Target: a transposase from Pseudomonadota, possibly a single domain of it.

Target sequence: MPMDIDGLSFEELLELNQRVVARLKMLESMQAHLEMMRFHPGQRVSFAHQGGRLMGTVVKYNRKTVTVVTDNHQSWNVPPHLLSPVKDARPTQPQQPTSDKKQLR

Starting nanobody (VHH), with residues numbered sequentially along each chain: EVQLVESGGGLVQTGGSLRLSCTASGSNFTGHPMGWYRQVPGTQYELVAGIWKPWYNFYEDSVKGRFTISRDNAKNTLYLQMNSLKPEDTGMYYCAGFTEVLDELSWGQGTQVTVSS

Folding the sequences together gives this model.
Amino acid sequence: MPMDIDGLSFEELLELNQRVVARLKMLESMQAHLEMMRFHPGQRVSFAHQGGRLMGTVVKYNRKTVTVVTDNHQSWNVPPHLLSPVKDARPTQPQQPTSDKKQLR
Amino acid sequence: EVQLVESGGGLVQTGGSLRLSCTASGSNFTGHPMGWYRQVPGTQYELVAGIWKPWYNFYEDSVKGRFTISRDNAKNTLYLQMNSLKPEDTGMYYCAGFTEVLDELSWGQGTQVTVSS
């Protein structure tokens, strides 16, 4: 904890502040992505909405949310802690985790 | 051109143990979240455990207390220690991780774990 900022010049303090803000944003993003790993693209999920539950499929990750396309074809950005998996759901598309989109074999 | 290569799967009796390893190459996974998924064919993938830092990890409820995820950033390697294995743990286990492109999860080819009674 004994970081000595009192010895820094004005310019050094500006640079430190920018690095601190950037690091905090990076840490927040990493924590959110760890939570998003509970759900993968192609996975069937549900979430609560207006007293009911909507069912849908995960399509991508965002910075703090997961995009879900519901069965009624609406797109939602949902925080991962609000999602629940749907077991025994038929795979809707092979968003397939072994990715042939980017690899040649 | 990211490669994740799993190893350590096999056939084991109920109550046994296995240690899965996943070695990463072709991209920088250091400092980014990684995890282990499993699948019984014909079902959705299930996250078994995820890790970002040693103190920031997560386990699926059915494996908590029995499985331990860890990583060695110097070796670019992710581990899953699986103890007290049950037949319901049977499945294909995949290593996955975020790279510098944080909107995509890179996956390995999988290693089969089969737990007999």

All structures and binding effects described here are computed predictions, not measurements.

## Variant 1: Tyr56 to Trp

Tyr56 to Trp is likely detrimental to binding, relative to the starting sequence. Tyr56, in the binder's CDR2, rests against Gln31 and Leu34 on a target helix. The larger indole ring may be hard to accommodate in this sequence, but the variant cannot be placed reliably on the target, so the cause is uncertain.

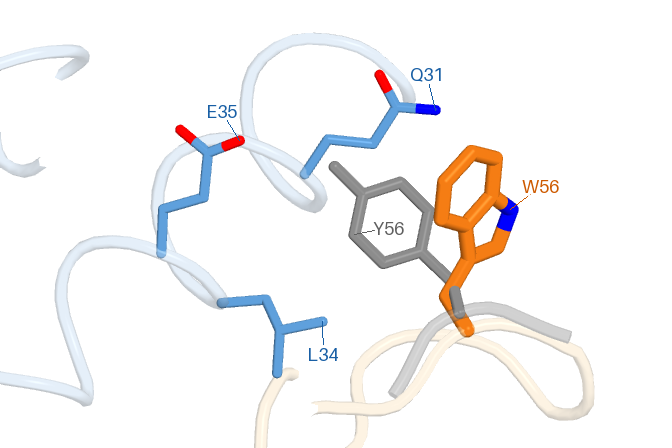
Tyr56 to Trp is overlaid on the parent pose near target Gln31, Leu34 and Glu35, with the old side chain gray, the new one orange and target residues blue. Only one of the repeated predictions is pictured each time, with dashes for its possible hydrogen bonds; the text follows the consensus of the predictions, so the two can differ.

## Variant 2: Ala96 to Asp

Once Ala96 to Asp is in the sequence, predicted affinity is lower. Ala96, at the base of CDR3, only grazes target Met37. No dependable binding mode emerges for the variant. A carboxylate is costly to shield from water, and a methionine neighbor would offer it little in return.

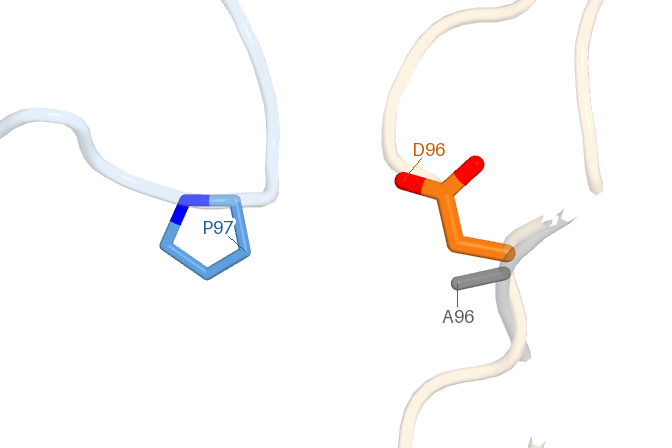
Ala96 to Asp is overlaid on the parent pose, with target Pro97 drawn.

## Variant 3: Phe98 to His

Phe98 to His, when placed in the parent sequence, shifts predicted binding unfavorably. This CDR3 phenylalanine lies against target His33, Met37 and Tyr61, while the histidine variant's position on the target is unresolved. Histidine keeps a ring but is more polar, which probably suits this largely hydrophobic patch less well.

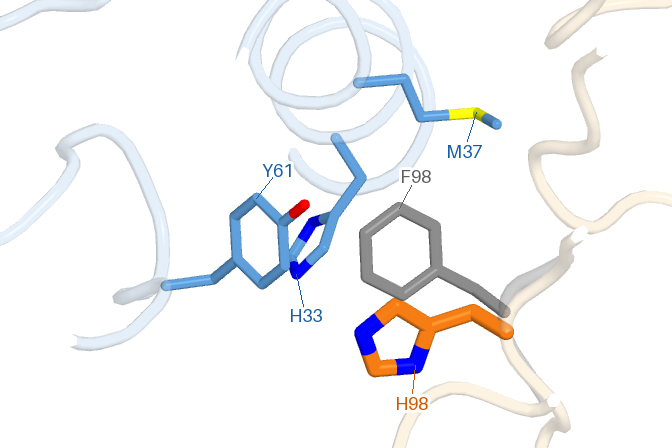
Phe98 to His is overlaid on the parent pose beside target His33, Met37 and Tyr61.

## Variant 4: Trp52 to Asn

In this binder, Trp52 to Asn is expected to reduce binding. The CDR2 tryptophan covers target Leu27, Met30 and Leu34, a nonpolar stripe along the helix. The variant yields no trustworthy complex, plausibly because a short polar amide cannot replace that broad hydrophobic surface.

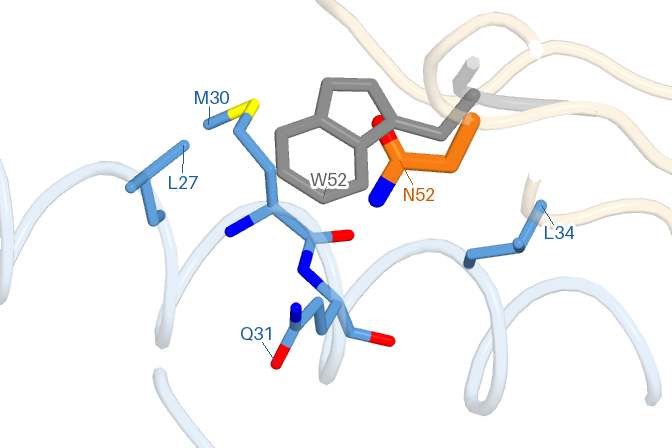
Trp52 to Asn is overlaid on the parent pose near target Leu27, Met30, Gln31 and Leu34.

## Variant 5: Phe58 to Leu

Modelled binding under Phe58 to Leu is greatly improved. In CDR2, Phe58 meets only target Arg38, whereas Leu58 keeps that contact and also reaches target Leu34 and Glu35. Nearby, binder Tyr56 gives up its contact with Leu34.

The branched leucine appears to nestle against the helix better than a flat ring, meeting the target's leucine and probably the carbon stems of the charged residues. This variant becomes the parent sequence.

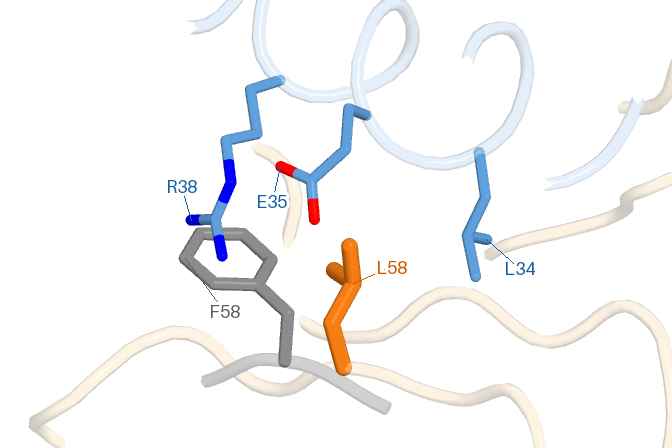
Phe58 to Leu is shown with target Leu34, Glu35 and Arg38.

## Variant 6: Leu105 to Pro

Relative to the new parent sequence, Leu105 to Pro is likely very detrimental to binding. Leu105, in CDR3, sits against target Met37 and Tyr61, and no reliable pose is found with proline. Proline has less reach, lacks a backbone NH and restricts the chain, so it may both vacate the patch and distort the loop.

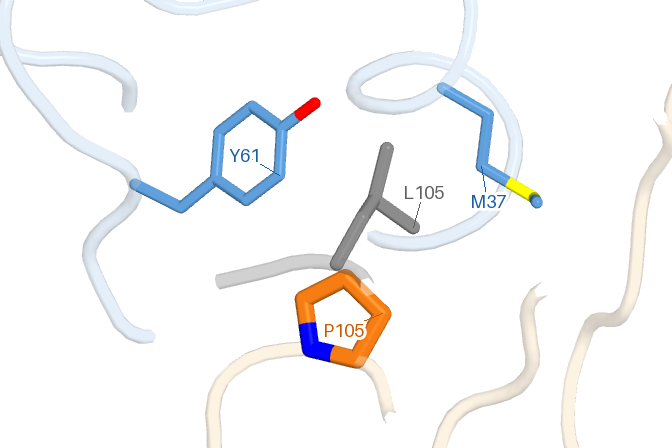
Leu105 to Pro is shown with target Met37 and Tyr61.

## Variant 7: Gly35 to Arg

With Gly35 to Arg in the sequence, computed affinity is much lower. Gly35, at the end of CDR1, makes only glancing contact with target Met37. The variant's binding mode is undetermined, but a long, charged side chain probably crowds the space that glycine leaves for the target helix.

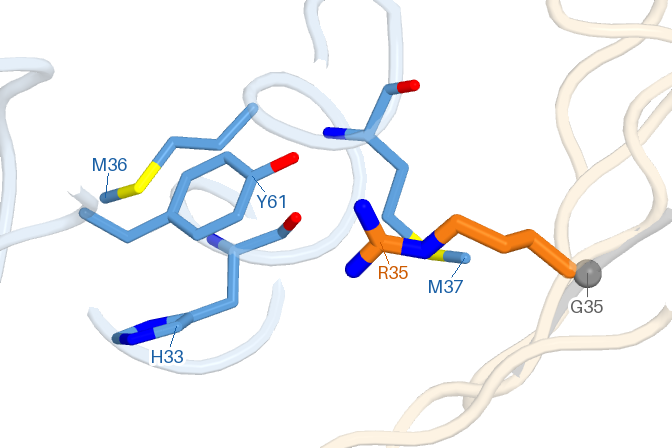
Gly35 to Arg is overlaid on the parent pose near target His33, Met36, Met37 and Tyr61.

## Variant 8: Tyr56 to Trp

Tyr56 to Trp, now placed in the parent sequence carrying Leu58, leaves predicted binding about where it was. Here Tyr56 touches target Leu27 and Gln31. Trp56 keeps Gln31 and trades Leu27 for Leu34, apparently an even exchange of hydrophobic partners.

The same mutation is unfavorable alongside binder Phe58, so its effect seems to depend on that neighbor, perhaps because leucine leaves more room. The parent keeps Tyr56.

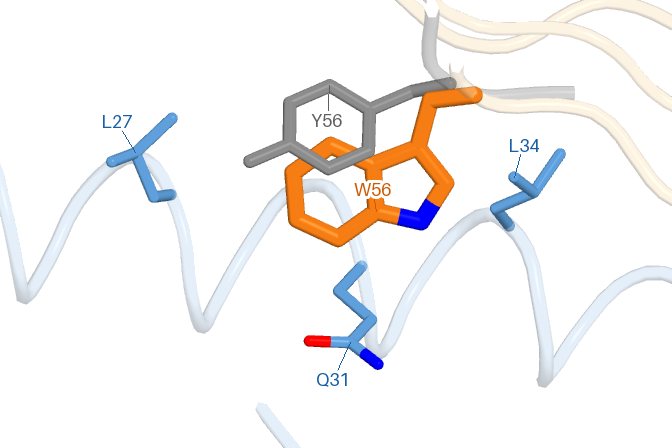
Tyr56 to Trp is shown with target Leu27, Gln31 and Leu34.

## Variant 9: Leu105 to Phe

In this binder, Leu105 to Phe reduces predicted binding. Phenylalanine meets the same target residues as leucine, Met37 and Tyr61. Elsewhere, binder Trp52 gains contact with target Gln31, binder Tyr56 with target Leu34, and binder Trp107 with target His40. These contacts do not explain the decline, though a rigid ring may fit the patch less comfortably than leucine.

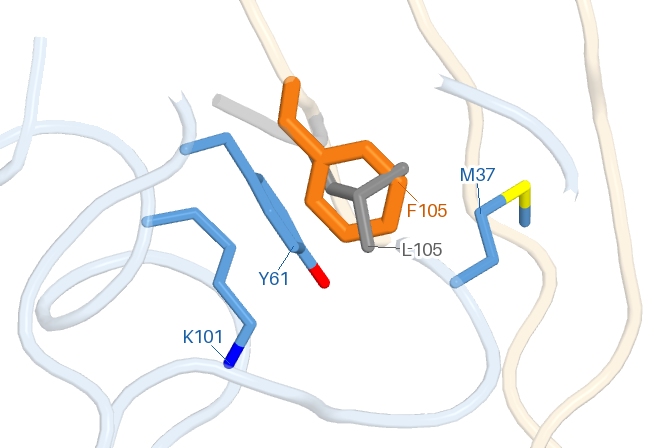
Leu105 to Phe is shown with target Met37, Tyr61 and Lys101, with the parent overlaid on the variant's pose.

## Variant 10: Gly50 to Tyr

Binding under Gly50 to Tyr is predicted to be severely impaired. Gly50, at the start of CDR2, just brushes target Leu34, and the tyrosine variant has no well-defined placement. As at binder position 35, a faint glycine contact may mark a spot where the helix comes too close to admit a large side chain.

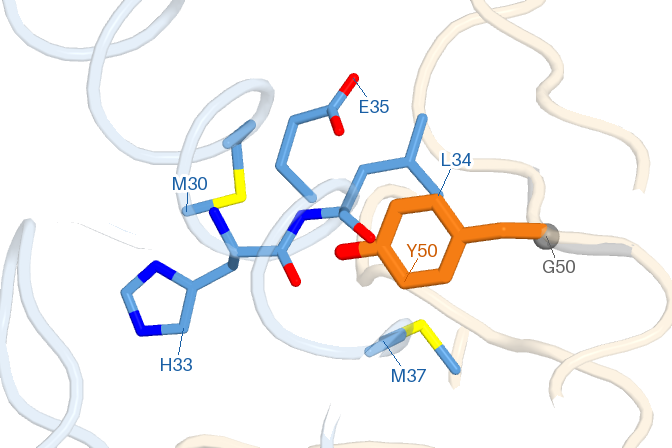
Gly50 to Tyr is overlaid on the parent pose near target Met30, His33, Leu34, Glu35 and Met37.

## Variant 11: Leu105 to Tyr

Leu105 to Tyr is likely far worse for binding than the parent sequence. Tyrosine retains leucine's contacts with target Met37 and Tyr61 and adds target Pro41. Binder Trp52 and Trp107 pick up target Gln31 and His40, respectively, while binder Lys53 comes close to the similarly charged target Arg23.

That repulsion may contribute, as may a hydroxyl with no evident hydrogen-bond partner. With both aromatic replacements faring worse, this CDR3 position seems to prefer leucine's compact shape.

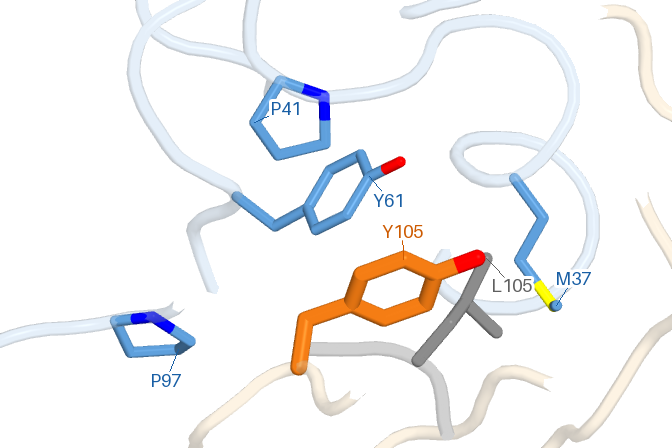
Leu105 to Tyr is shown with target Met37, Pro41, Tyr61 and Pro97.

## Variant 12: Phe98 to Leu

Once Phe98 to Leu is in the sequence, affinity is expected to be higher. Leucine preserves phenylalanine's contacts with target His33, Met37 and Tyr61. Around it, binder Thr99 and Glu104 gain target Pro97, and binder Leu105 gains target His40. In CDR1, His32 loses target Met30 and Pro33 loses target His33.

A smaller side chain may let CDR3 settle closer to the target's loops. Together with the histidine result, this suggests that nonpolar character matters more here than a ring. The variant, carrying Leu58 and Leu98, becomes the parent sequence.

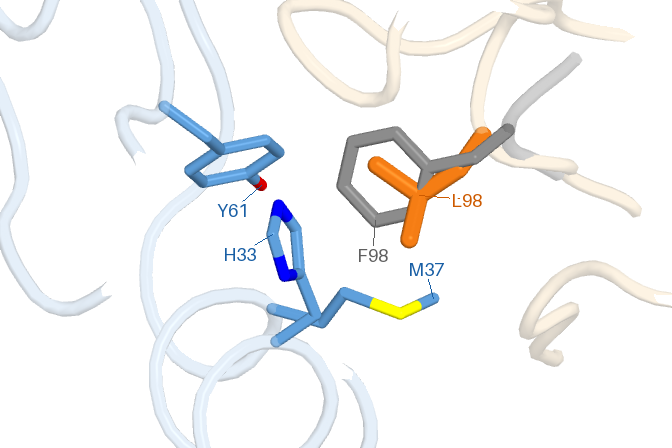
Phe98 to Leu is shown with target His33, Met37 and Tyr61, with the parent overlaid on the variant's pose.

## Variant 13: Pro33 to Met

Placed in the parent sequence, Pro33 to Met shifts modelled binding sharply for the worse. The CDR1 proline touches target Met30, whereas methionine reaches target His33, Leu34 and Met37 instead. Binder Asp103 gains target Lys60, but binder Trp52, Leu98 and Thr99 lose target Leu27, His33 and Pro97, respectively. The longer side chain seems to intrude on its neighbors' packing, and CDR1 may also miss proline's rigidity.

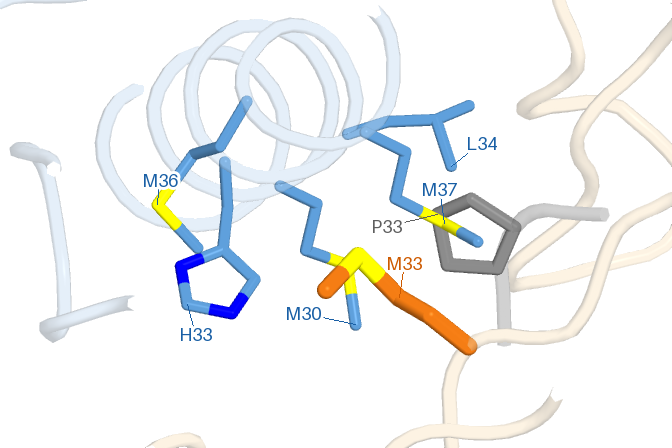
Pro33 to Met is shown with target Met30, His33, Leu34, Met36 and Met37.

## Variant 14: Leu58 to Pro

In this binder, Leu58 to Pro is predicted to reduce binding greatly. Leucine's contacts with target Leu34, Glu35 and Arg38 give way to a proline contact with target Met37, and the binder adopts a different pose. Proline probably cannot span the same stretch of helix and may disturb the CDR2 backbone. The earlier gain at this position thus seems to reflect leucine's shape more than smallness alone.

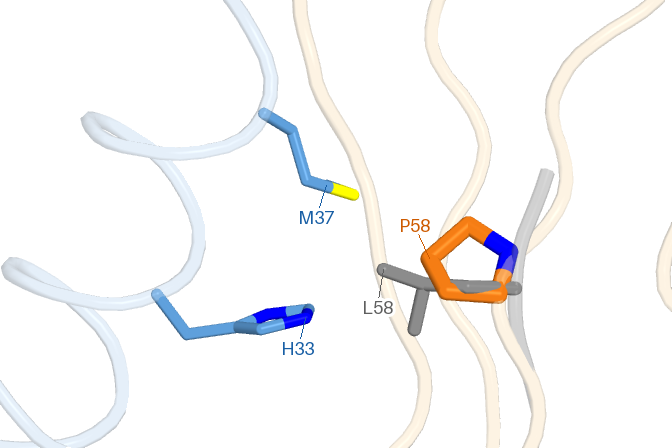
Leu58 to Pro is shown with target His33 and Met37, with the parent overlaid on the variant's pose.

## Variant 15: Leu102 to Tyr

Computed binding under Leu102 to Tyr is strongly impaired. Leu102, in CDR3, lies against target Met30 and His33 and makes a backbone hydrogen bond to His33. Tyrosine keeps that bond and the Met30 contact but loses the packing against His33.

Binder Glu104 also loses target Pro97, and binder Trp107 loses its backbone hydrogen bond to target Gln96. Binder Gln44 gains a hydrogen bond to the backbone of target Arg44, and binder Tyr56 gains target Leu34. The bulky ring may unsettle CDR3 by more than these gains repay.

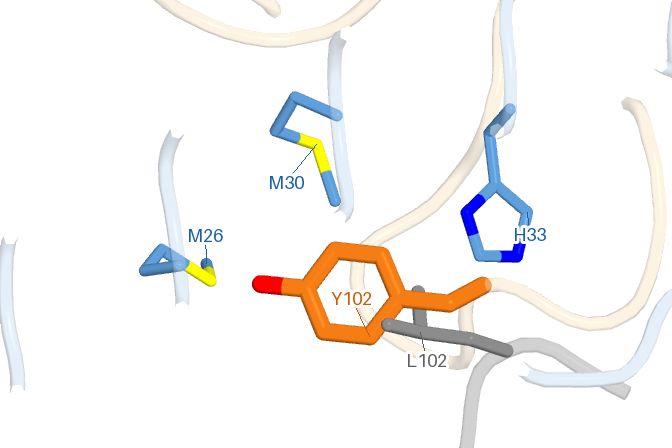
Leu102 to Tyr is shown with target Met26, Met30 and His33.

## Variant 16: Glu104 to Asp

Glu104 to Asp is likely about neutral for binding, relative to the parent sequence. This CDR3 residue keeps its charge but switches from target Pro97 to target Pro41. Binder Thr99 loses Pro97, binder Trp107 loses its packing and hydrogen bond with target Gln96, and binder Tyr45 gains target Gln93. These contacts with the target's C-terminal loop appear able to rearrange at little cost. The parent keeps Glu104.

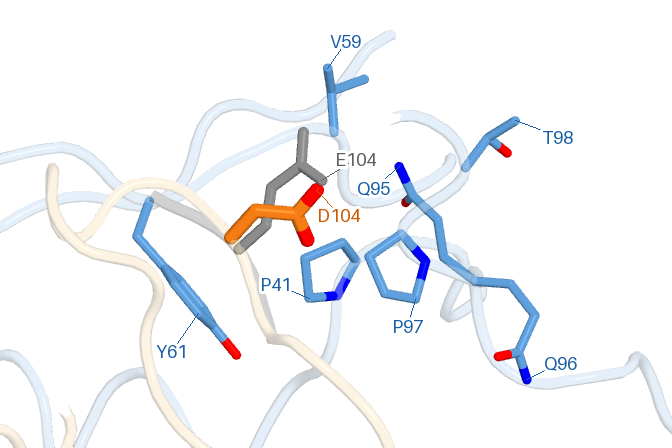
Glu104 to Asp is shown with target Pro41, Val59, Tyr61 and Gln95 through Thr98.

## Variant 17: Asp103 to Asn

With Asp103 to Asn in the sequence, predicted affinity is essentially unchanged. Both residues form the same backbone-to-backbone hydrogen bond from CDR3 to Tyr61, on a target strand. The negative charge seems dispensable when a similarly shaped residue maintains that bond. The parent keeps Asp103.

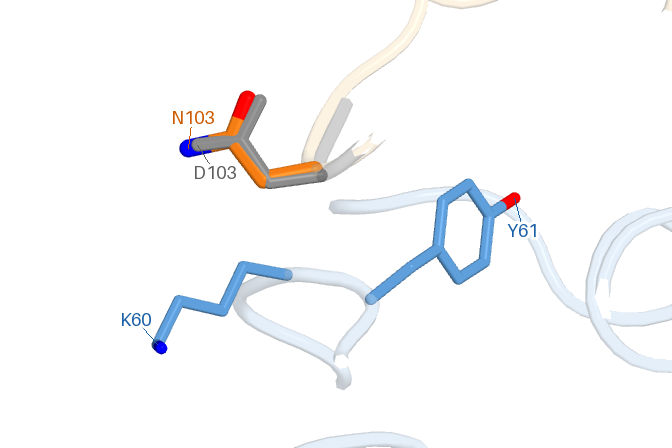
Asp103 to Asn is shown with target Lys60 and Tyr61.

## Variant 18: Asp103 to Met

Asp103 to Met, when placed in the parent sequence, shifts predicted binding unfavorably. Methionine lies against target His33, Met36, Tyr61 and Asn62, but the backbone hydrogen bond to Tyr61 disappears.

Binder Leu58, Leu98 and Thr99 lose target Glu35, Met37 and Pro97, respectively. In return, binder Gln44 and Tyr45 gain hydrogen bonds with target Arg44 and His40, and binder Tyr56 gains target Leu34. Given that asparagine is tolerated, the lost backbone bond and displaced packing are likelier causes than the lost charge. The parent again stays as it is.

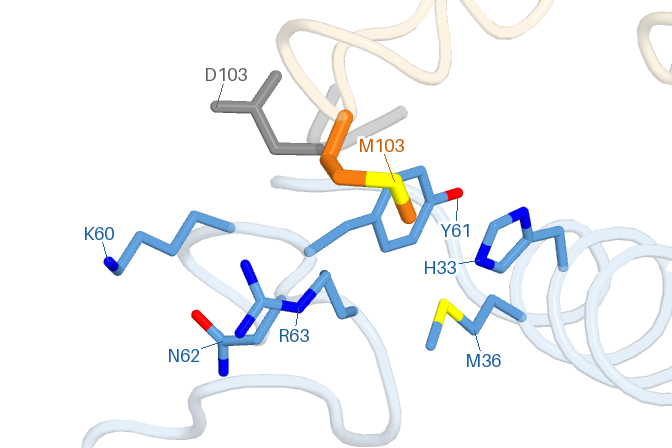
Asp103 to Met is shown with target His33, Met36 and Lys60 through Arg63.

## The best design

The best design carries Phe58 to Leu and Phe98 to Leu. It is predicted to bind far better than the starting nanobody, with moderate confidence in the modelled interface.

Final sequence: EVQLVESGGGLVQTGGSLRLSCTASGSNFTGHPMGWYRQVPGTQYELVAGIWKPWYNLYEDSVKGRFTISRDNAKNTLYLQMNSLKPEDTGMYYCAGLTEVLDELSWGQGTQVTVSS

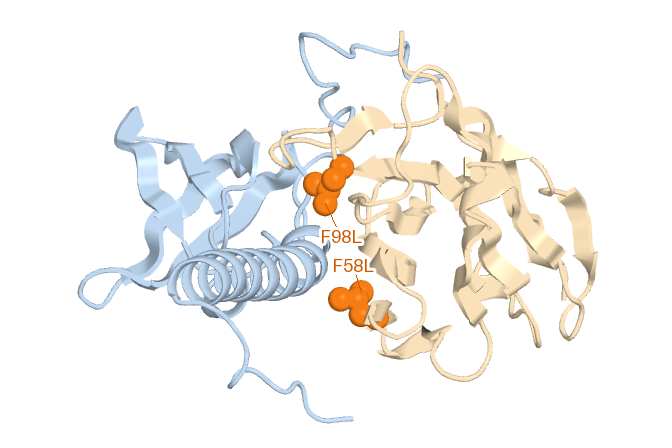
The final complex shows the target in pale blue and the binder in pale orange, with the mutated side chains Leu58 and Leu98 as orange spheres.

## What this target wants

The predictions favor close nonpolar packing along the target's helical surface from Met26 to Arg38 and against neighboring Tyr61. Binder position 52 suits a broad hydrophobe such as tryptophan, covering target Met26, Leu27 and Met30. Leucine is the preferred residue among those tried at binder position 58, facing target Leu34, Glu35 and Arg38; at 98 and 105, around target Met37 and Tyr61; and at 102, against target Met30 and His33.

They also favor compact binder residues where the helix comes close, namely Pro33, Gly35, Gly50 and Ala96. Binder position 103 suits a short polar residue, aspartate or asparagine, that preserves the backbone bond to target Tyr61. There is latitude for glutamate or aspartate at 104, and for tyrosine or tryptophan at 56 once Leu58 is present. The binder's framework residues Tyr37, Gln44, Tyr45, Leu47 and Trp107 also contact the target, but their preferences are untested.

The predictions disfavor bulk or charge at the compact positions, polar replacements at 52 and 98, proline at 58 and 105, and aromatic rings in place of the interface leucines. A side chain that touches more of this target is not necessarily better, especially if it displaces its neighbors' contacts.